# Mutating a nanobody against a Microbacteriaceae carrier domain-containing protein

The target is a carrier domain-containing protein from Microbacteriaceae, or possibly one domain of it.

Target sequence: MDQDQQTRATAVALADPSTEDAVRRALADHGRLTVDAWDVASIADLYALGLTSHATVNVMLAVENELDVEFPDAVLNRSTFATVESIVHAAGLAS

Starting nanobody, numbered sequentially along the chain: EVQLVESGGGVVQPGGSLRLSCAASGFTSGIPLMYWYRQAAGIERELIASITVDGITDYVDSVKGRFTISRDNSENTMYLQMNSLRAEDTGLYYCAAIRSRIGGGPRKLYWGQGTLVTVSS

Modelled complex:
């Protein structure tokens, strides 16, 4: 967490920052990563950190169920689950 | 009732080919995602290929170039064409699917019973 983020986080919280939190929670619960999912840089390669093909399915389902959305078919590929950032982007396209 | 039924497994020599089928029934709101998994003795079940309802496919490296997943949406049937088979491909092959959220409730994986593939010289 960046320091110096005092009351500005409160204003951002009203804009709903929860997609990244849902993604990191799904990775923590289902990703079986070699590191703490909450400490992973958003651009780090998740497959290098232990994410398996099966785990991507469980992470996908957990994100969908928490956010009550369904990923579009066009983003359901292995590269989508390569980083926290790419999963968050794909989840933003979900409805 | 949701059902997935695999067929086409058998005994084949190294270098040979097999085609597996998975017939799906009971998915009244559609099947956005279907998968093939395999399980060798003493090893956890492994996802090897996936296909979306729009035909977008993905494979793990160990089968890429040798296996082809496909589906026929009018028959709700998925296939796995397995070429250049190796002894390490021996295992129980499972069909799996995820239903659409239309119809309520959380999405989850549904599993077939598996079909045995033995690659033996």
């Amino acid at each position: 967490m960046d320091q110096d983020q005092q009351t500005r986080a409160t204003a951002v919280a009203l804009a709903d920052p929860s997609t990244e939190d849902a993604v990191r929670r799904a990775l923590a619960d289902h990703g079986r990563l070699t590191v703490d999912a909450w400490d992973v840089a958003s651009i780090a390669d998740l497959y290098a950190l232990g994410l398996t093909s099966h785990a991507t399915v469980n992470v996908m389902l957990a994100v969908e169920n928490e956010l009550d959305v369904e990923f579009p078919d066009a983003v359901l590929n292995r590269s989508t689950f390569a980083t926290v950032e790419s999963i968050v982007h794909a989840a933003g396209l979900a409805s | 009732e949701v059902q997935l039924v695999e067929s086409g497994g058998g005994v084949v020599q190294p270098g040979g080919s097999l085609r597996l089928s998975c017939a799906a029934s009971g998915f009244t709101s559609g099947i956005p995602l279907m998968y093939w998994y395999r399980q060798a003795a003493g090893i956890e079940r492994e996802l090897i290929a996936s296909i979306t309802v729009d035909g977008i496919t993905d494979y793990v490296d160990s089968v890429k170039g040798r296996f082809t997943i496909s589906r026929d949406n009018s028959e709700n049937t998925m296939y796995l064409q397995m070429n250049s088979l190796r002894a390490e491909d021996t295992g129980l092959y499972y069909c799996a699917a995820i239903r659409s959220r239309i119809g309520g409730g959380p999405r989850k994986l549904y599993w077939g019973q598996g079909t045995l593939v033995t690659v033996s010289s």

All structures and binding effects here are model predictions, and experiments might show otherwise.

## Trial 1: S100H

S100H, in CDR3, is predicted to be helpful and gives the new incumbent. Ser100 only grazes the target's Glu70, whereas histidine lies against it and forms a hydrogen bond. The longer polar side chain probably closes a gap that serine cannot. Nearby, the binder's Gly105 and Pro106 gain contacts with target Asp68 and Asn65, although its Ile98 leaves target Leu61.

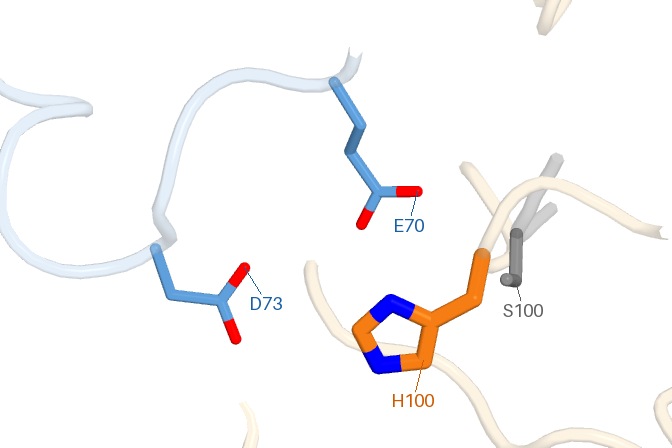
S100H beside Glu70 and Asp73, with the old side chain gray, the new one orange and these target residues blue. In every panel, a dashed line is a polar contact in that particular model; the text counts only contacts that most of the models share.

## Trial 2: D58G/P106Q

Pairing D58G in CDR2 with P106Q in CDR3 is far inferior by the score, and the incumbent stays. In the incumbent, Asp58 rests against target Arg78 and hydrogen-bonds to its backbone, while Pro106 leans on target Asn65. The mutant cannot be placed reliably, so its contacts are unknown. Adding glycine and removing proline could each loosen the backbone, but neither can be singled out.

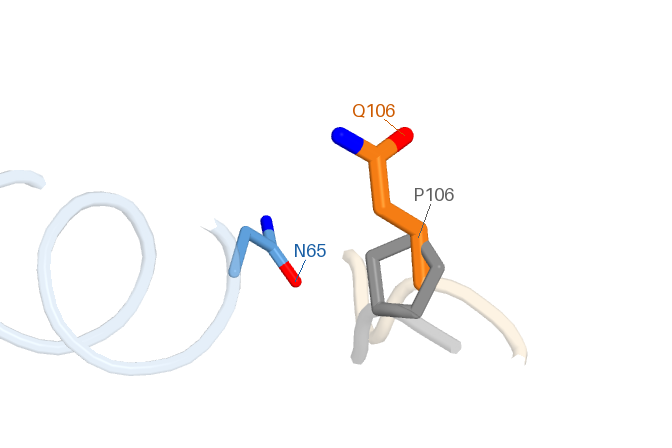
P106Q with the target's Asn65.

## Trial 3: P32S/D54G

Predicted affinity is higher with P32S in CDR1 and D54G in CDR2, and both are kept. Position 32 remains peripheral, brushing target Glu70 instead of Asp73. Asp54 has no stable contact, but the backbone of Gly54 hydrogen-bonds to target Asp73. The binder's Thr52 and Ile56 also gain contacts there, and its Ile98 returns to target Leu61, while some backbone hydrogen bonds elsewhere disappear.

In the starting design Asp54 sits near the like-charged Asp73, so removing it plausibly lets CDR2 settle closer. P32S may contribute too.

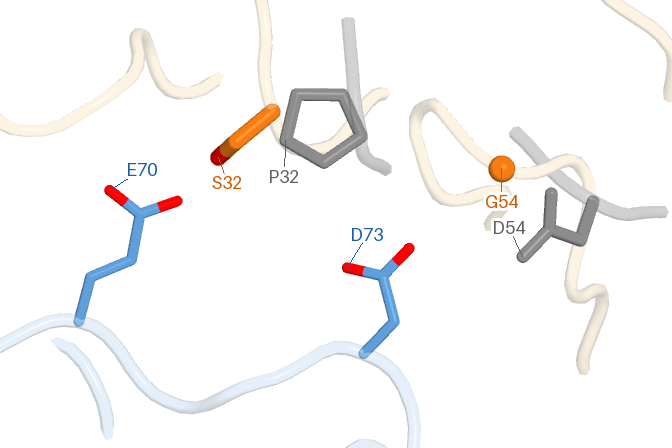
P32S/D54G with the target's Glu70 and Asp73.

## Trial 4: V53S/D58E

The predicted effect of V53S/D58E, both in CDR2, is positive, and the pair joins the incumbent. Where valine only skims target Asp73, the binder's new Ser53 makes a hydrogen bond. Asp58 by now has only a faint hold on target Asn77 and Arg78; glutamate, one carbon longer, lies against the former and hydrogen-bonds to the latter's backbone. The binder's Ser32 also gains a bond to target Glu70. Any of these could explain the improvement.

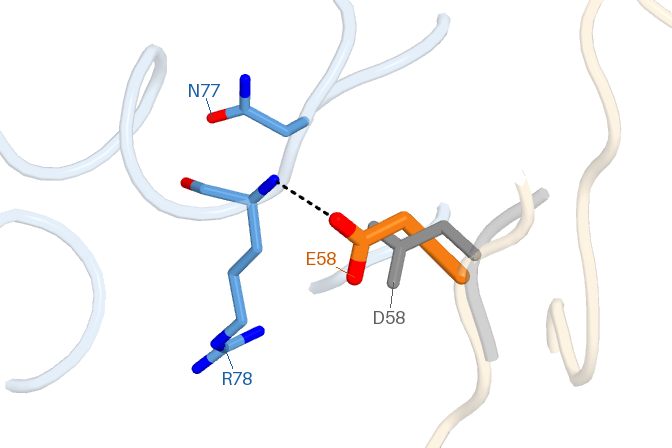
D58E with the target's Asn77 and Arg78.

## Trial 5: P106H/R107Y

P106H/R107Y, in CDR3, is predicted to be very harmful and is dropped. His106 gains a hydrogen bond to target Asn65, which proline scarcely reaches. Tyr107 keeps the backbone bond to Asn65 but loses arginine's salt bridge with target Glu64 and its contact with Glu70. The binder's Ser32 and Glu58 lose hydrogen bonds too. Removing a positive charge from this acidic patch is a likely cost, though the proline may also matter for loop shape.

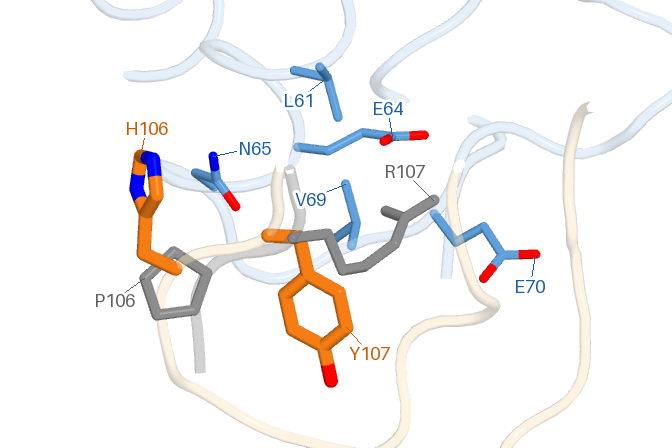
P106H/R107Y with the target's Leu61, Glu64, Asn65, Val69 and Glu70.

## Trial 6: T52H/S53V

With T52H/S53V in CDR2, predicted affinity is lower, so the incumbent stands. Thr52 fits against target Asp73 and Leu76, whereas histidine touches only Asp73. Valine at binder position 53 has no hydroxyl to bond with Asp73, and the hydrogen bonds from binder Gly54 and Ser32 also vanish. A bulky ring may displace this closely fitted loop, but its effect is not separated from that of the valine.

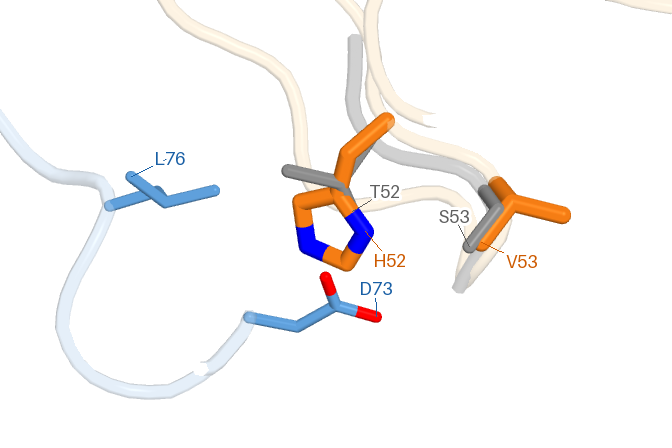
T52H/S53V with the target's Asp73 and Leu76.

## Trial 7: R101K/G105L

The CDR3 mutant R101K/G105L is superior by the score and becomes the incumbent. Lys101 keeps arginine's contacts with target Val69, Glu70 and Ser95, but trades the salt bridge with Asp68 for a hydrogen bond to that residue's backbone. Leu105, like the glycine it replaces, makes no lasting contact. The binder's Gly104 gains a backbone bond to Asp68, while its Ser53 loses the bond to target Asp73. The loop may sit more favorably, but the contacts do not clearly explain the gain.

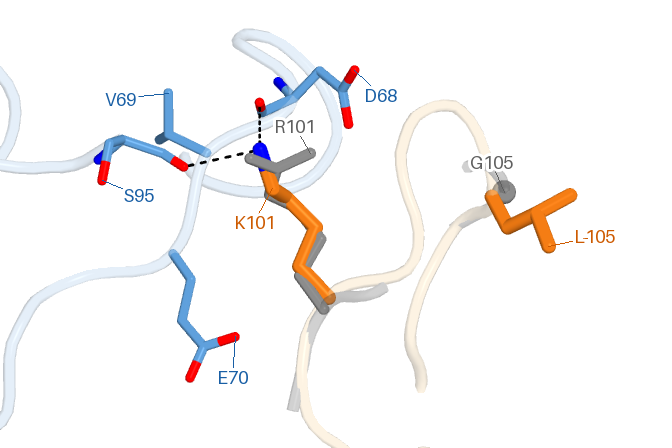
R101K/G105L with the target's Asp68, Val69, Glu70 and Ser95.

## Trial 8: I56V/I98N

I56V in CDR2 and I98N in CDR3 have a strongly negative predicted effect, and neither is kept. The shorter Val56 no longer reaches target Asp73. Asn98 still meets target Leu61, but sets a polar amide against a hydrophobic side chain, probably shedding water without a compensating bond. The binder's Leu33 also leaves target Met60, and its Lys101 loses hydrogen bonds. Either mutation could be responsible.

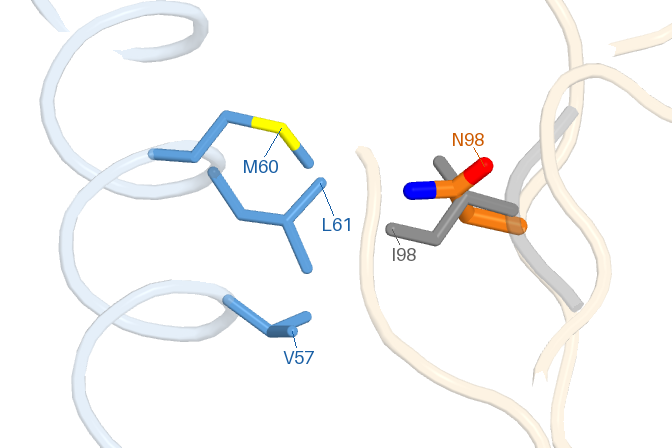
I98N with the target's Val57, Met60 and Leu61.

## Trial 9: I98Y

I98Y alone, in CDR3, gives much lower predicted affinity and is rejected. Tyrosine retains isoleucine's contact with target Leu61 and adds Met60, so the contacts do not account for the drop. The ring may be too large, or its hydroxyl too polar, for this hydrophobic helix face. Touching more of the target need not mean fitting it better.

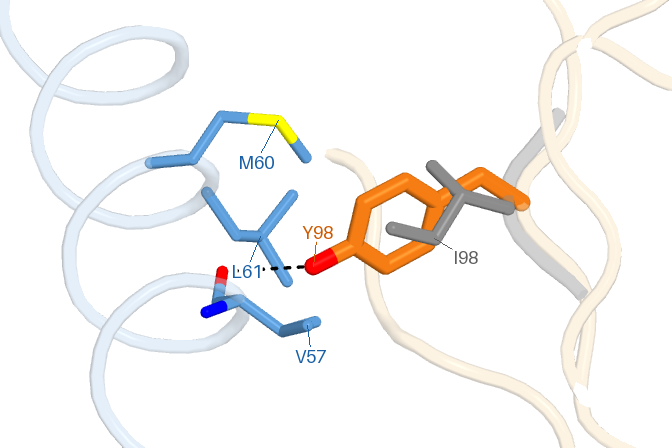
I98Y with the target's Val57, Met60 and Leu61.

## Trial 10: Y35Q/H100R

Y35Q in CDR1 with H100R in CDR3 is far inferior by the score, leaving the incumbent in place. Arg100 forms a salt bridge with target Glu70 in place of histidine's hydrogen bond and packing. Gln35, however, hardly reaches target Val57, which tyrosine covers. The binder's Leu33, Tyr37 and Thr52 also lose interactions with target Met60, His54 and Leu76, respectively. Added charge pairing apparently cannot make up for a disturbed hydrophobic patch.

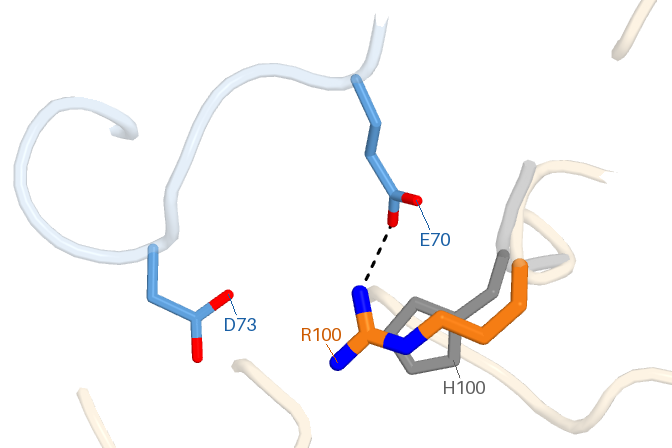
H100R with the target's Glu70 and Asp73.

## Trial 11: K108Y/L109H

The predicted effect of K108Y/L109H, in CDR3, is sharply negative, and the pair is discarded. Position 108 only brushes target Leu61 before and after. His109 keeps leucine's contact with target Val57, adds Leu61 and hydrogen-bonds to Asn58, while the binder's His100 loses its packing against target Glu70. These contacts do little to explain so large a loss. Burying a polar ring could be costly, as could removing a lysine near an acidic target.

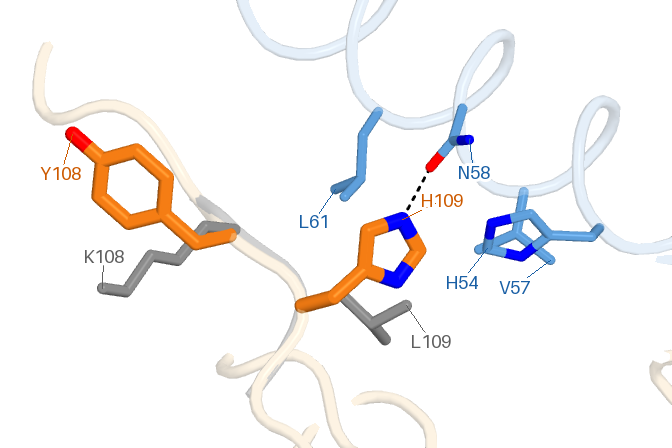
K108Y/L109H with the target's His54, Val57, Asn58 and Leu61.

## Trial 12: S32P/L109Y

S32P in CDR1 and L109Y in CDR3 are together predicted to be very harmful, so the incumbent holds. Ser32 hydrogen-bonds to target Glu70 and Leu109 rests on target Val57, but the mutant has no trustworthy binding arrangement to compare. Earlier designs accommodate Pro32, which casts suspicion on the bulkier Tyr109 without isolating it.

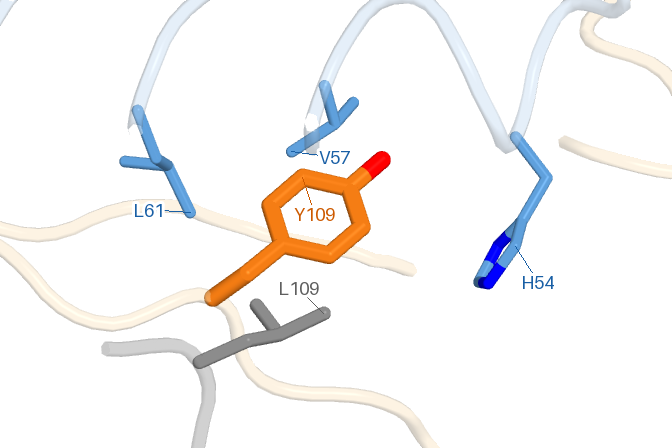
L109Y with the target's His54, Val57 and Leu61.

## Trial 13: S53V/K101R

The reversions S53V in CDR2 and K101R in CDR3 leave predicted affinity about unchanged and are not adopted. Serine and valine at binder position 53 both merely skim target Asp73. Arg101 restores the salt bridge with target Asp68 and keeps the contacts with Val69, Glu70 and Ser95. Unless opposing effects cancel, both positions accept either residue. This hints that the partner mutations matter more in trials 4, 6 and 7.

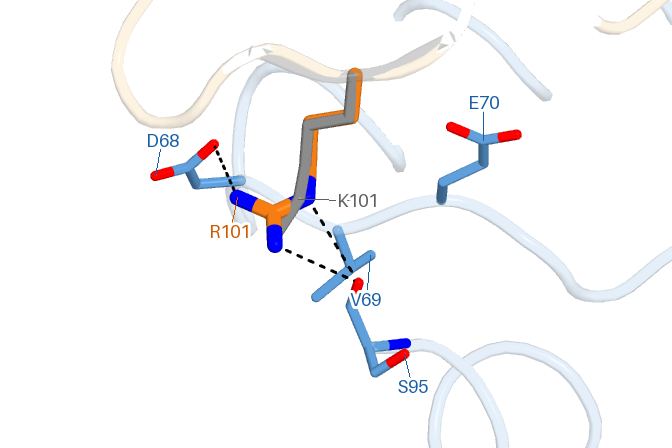
K101R with the target's Asp68, Val69, Glu70 and Ser95.

## Trial 14: Y35E/R107Q

Predicted affinity is far lower for Y35E in CDR1 with R107Q in CDR3, and both are dropped. The mutant's placement is too uncertain to read contacts from. It lacks the ring that covers target Val57 and the charge that pairs with target Glu64, and both mutations make the binder more negative against an acidic surface. The result agrees with trials 5 and 10, although neither position is changed alone.

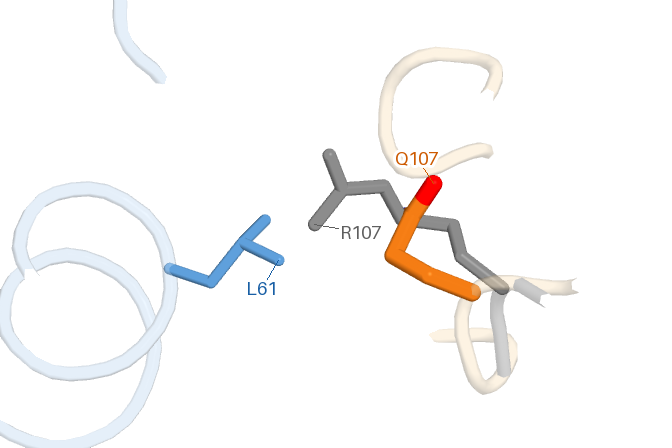
R107Q with the target's Leu61, the old binder laid onto the new pose.

## Trial 15: K101M

K101M, in CDR3, is inferior by the score, so lysine stays. Methionine lies along target Asp68, Val69 and Glu70 and preserves the bond from its own backbone to Glu70. It cannot reproduce lysine's hydrogen bonds to the backbones of target Asp68 and Ser95. Since arginine also appears acceptable, the site probably favors a positive, hydrogen-bonding tip over length alone.

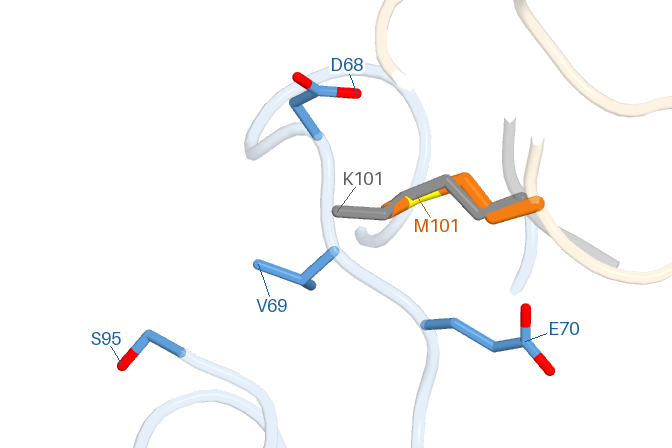
K101M with the target's Asp68, Val69, Glu70 and Ser95.

## Trial 16: T52V

T52V, in CDR2, is predicted to be harmless but no improvement, and the incumbent keeps threonine. Valine still fits against target Asp73 and Leu76 but gives up the hydrogen bond to Asp73, and the binder's Ile56 and Gly104 lose contacts too. Valine and threonine share a small, branched shape that histidine lacks, so shape seems to matter more here than the hydroxyl.

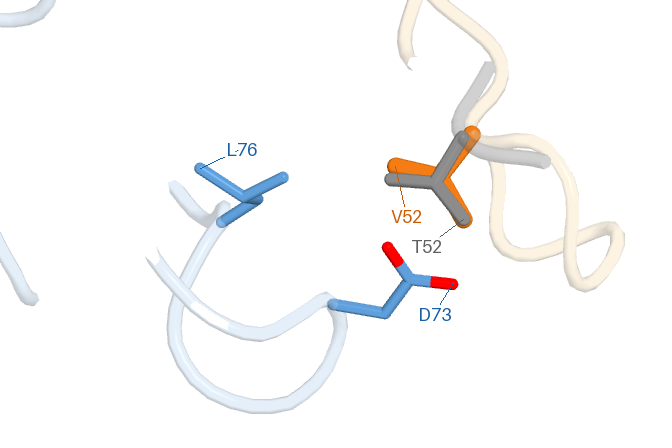
T52V with the target's Asp73 and Leu76.

## Trial 17: S32H/G103N

The predicted effect of S32H in CDR1 with G103N in CDR3 is roughly neutral, and the incumbent is retained. His32 rests against target Glu70 and hydrogen-bonds to the backbone of Phe71, replacing serine's bond to Glu70. Position 103 stays at the fringe of target Asp68, and the binder's Arg107 gains a bond to the backbone of target Val69. The new interactions seem to be worth about as much as the old.

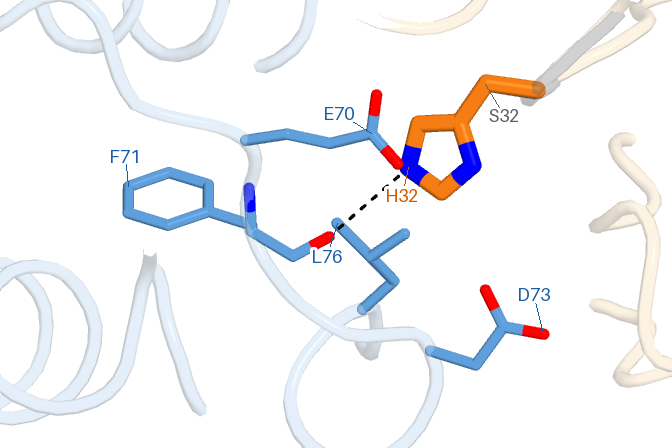
S32H with the target's Glu70, Phe71, Asp73 and Leu76.

## The resulting design

The best design is the incumbent from trial 7, carrying P32S/V53S/D54G/D58E/S100H/R101K/G105L. It is far superior to the start by the score, and its interface is predicted with confidence.

Final sequence: EVQLVESGGGVVQPGGSLRLSCAASGFTSGISLMYWYRQAAGIERELIASITSGGITEYVDSVKGRFTISRDNSENTMYLQMNSLRAEDTGLYYCAAIRHKIGGLPRKLYWGQGTLVTVSS

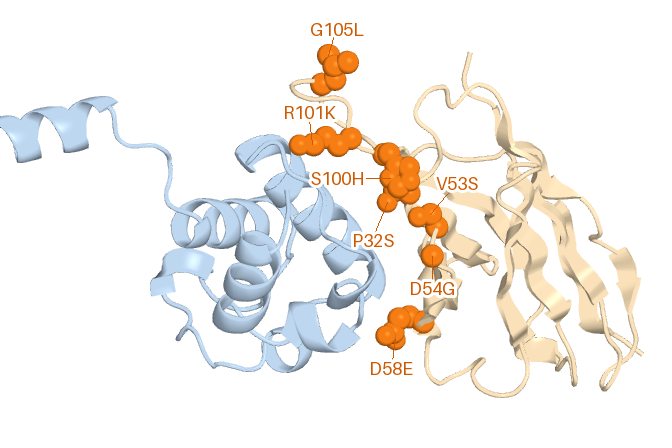
The whole final complex, with the target pale blue, the binder pale orange and the side chains that differ from the start as orange spheres.

## What this target wants from a binder

The predictions favor well-fitted hydrophobic side chains against the target's helix face at Val57, Met60 and Leu61. The binder supplies Leu33, Tyr35, Ile98 and Leu109. Every trial that puts a more polar or bulkier residue at 35, 98 or 109 fares much worse, though only I98Y is tested alone. Framework residues Tyr37, Leu47 and Trp111 meet target His54, and Glu44 pairs with target Arg32, but no mutation probes them.

Along the target's acidic Glu64, Asp68 and Glu70, the predictions favor hydrogen-bond donors and positive charge in CDR3: histidine at 100, lysine or arginine at 101, and arginine at 107. Near target Asp73 and Leu76, they favor a compact CDR2, with threonine or valine at 52 and, on the evidence of paired mutations, glycine at 54. Glutamate at 58 appears suited to reaching target Asn77 and Arg78. Binder positions 32, 53 and 103 seem more permissive.

The predictions argue against an acid facing target Asp73, against removing the charge at binder positions 101 or 107, and against large rings at 52, 98 or 109. Both pairs that replace the binder's Pro106 also fare badly, so it is safer kept.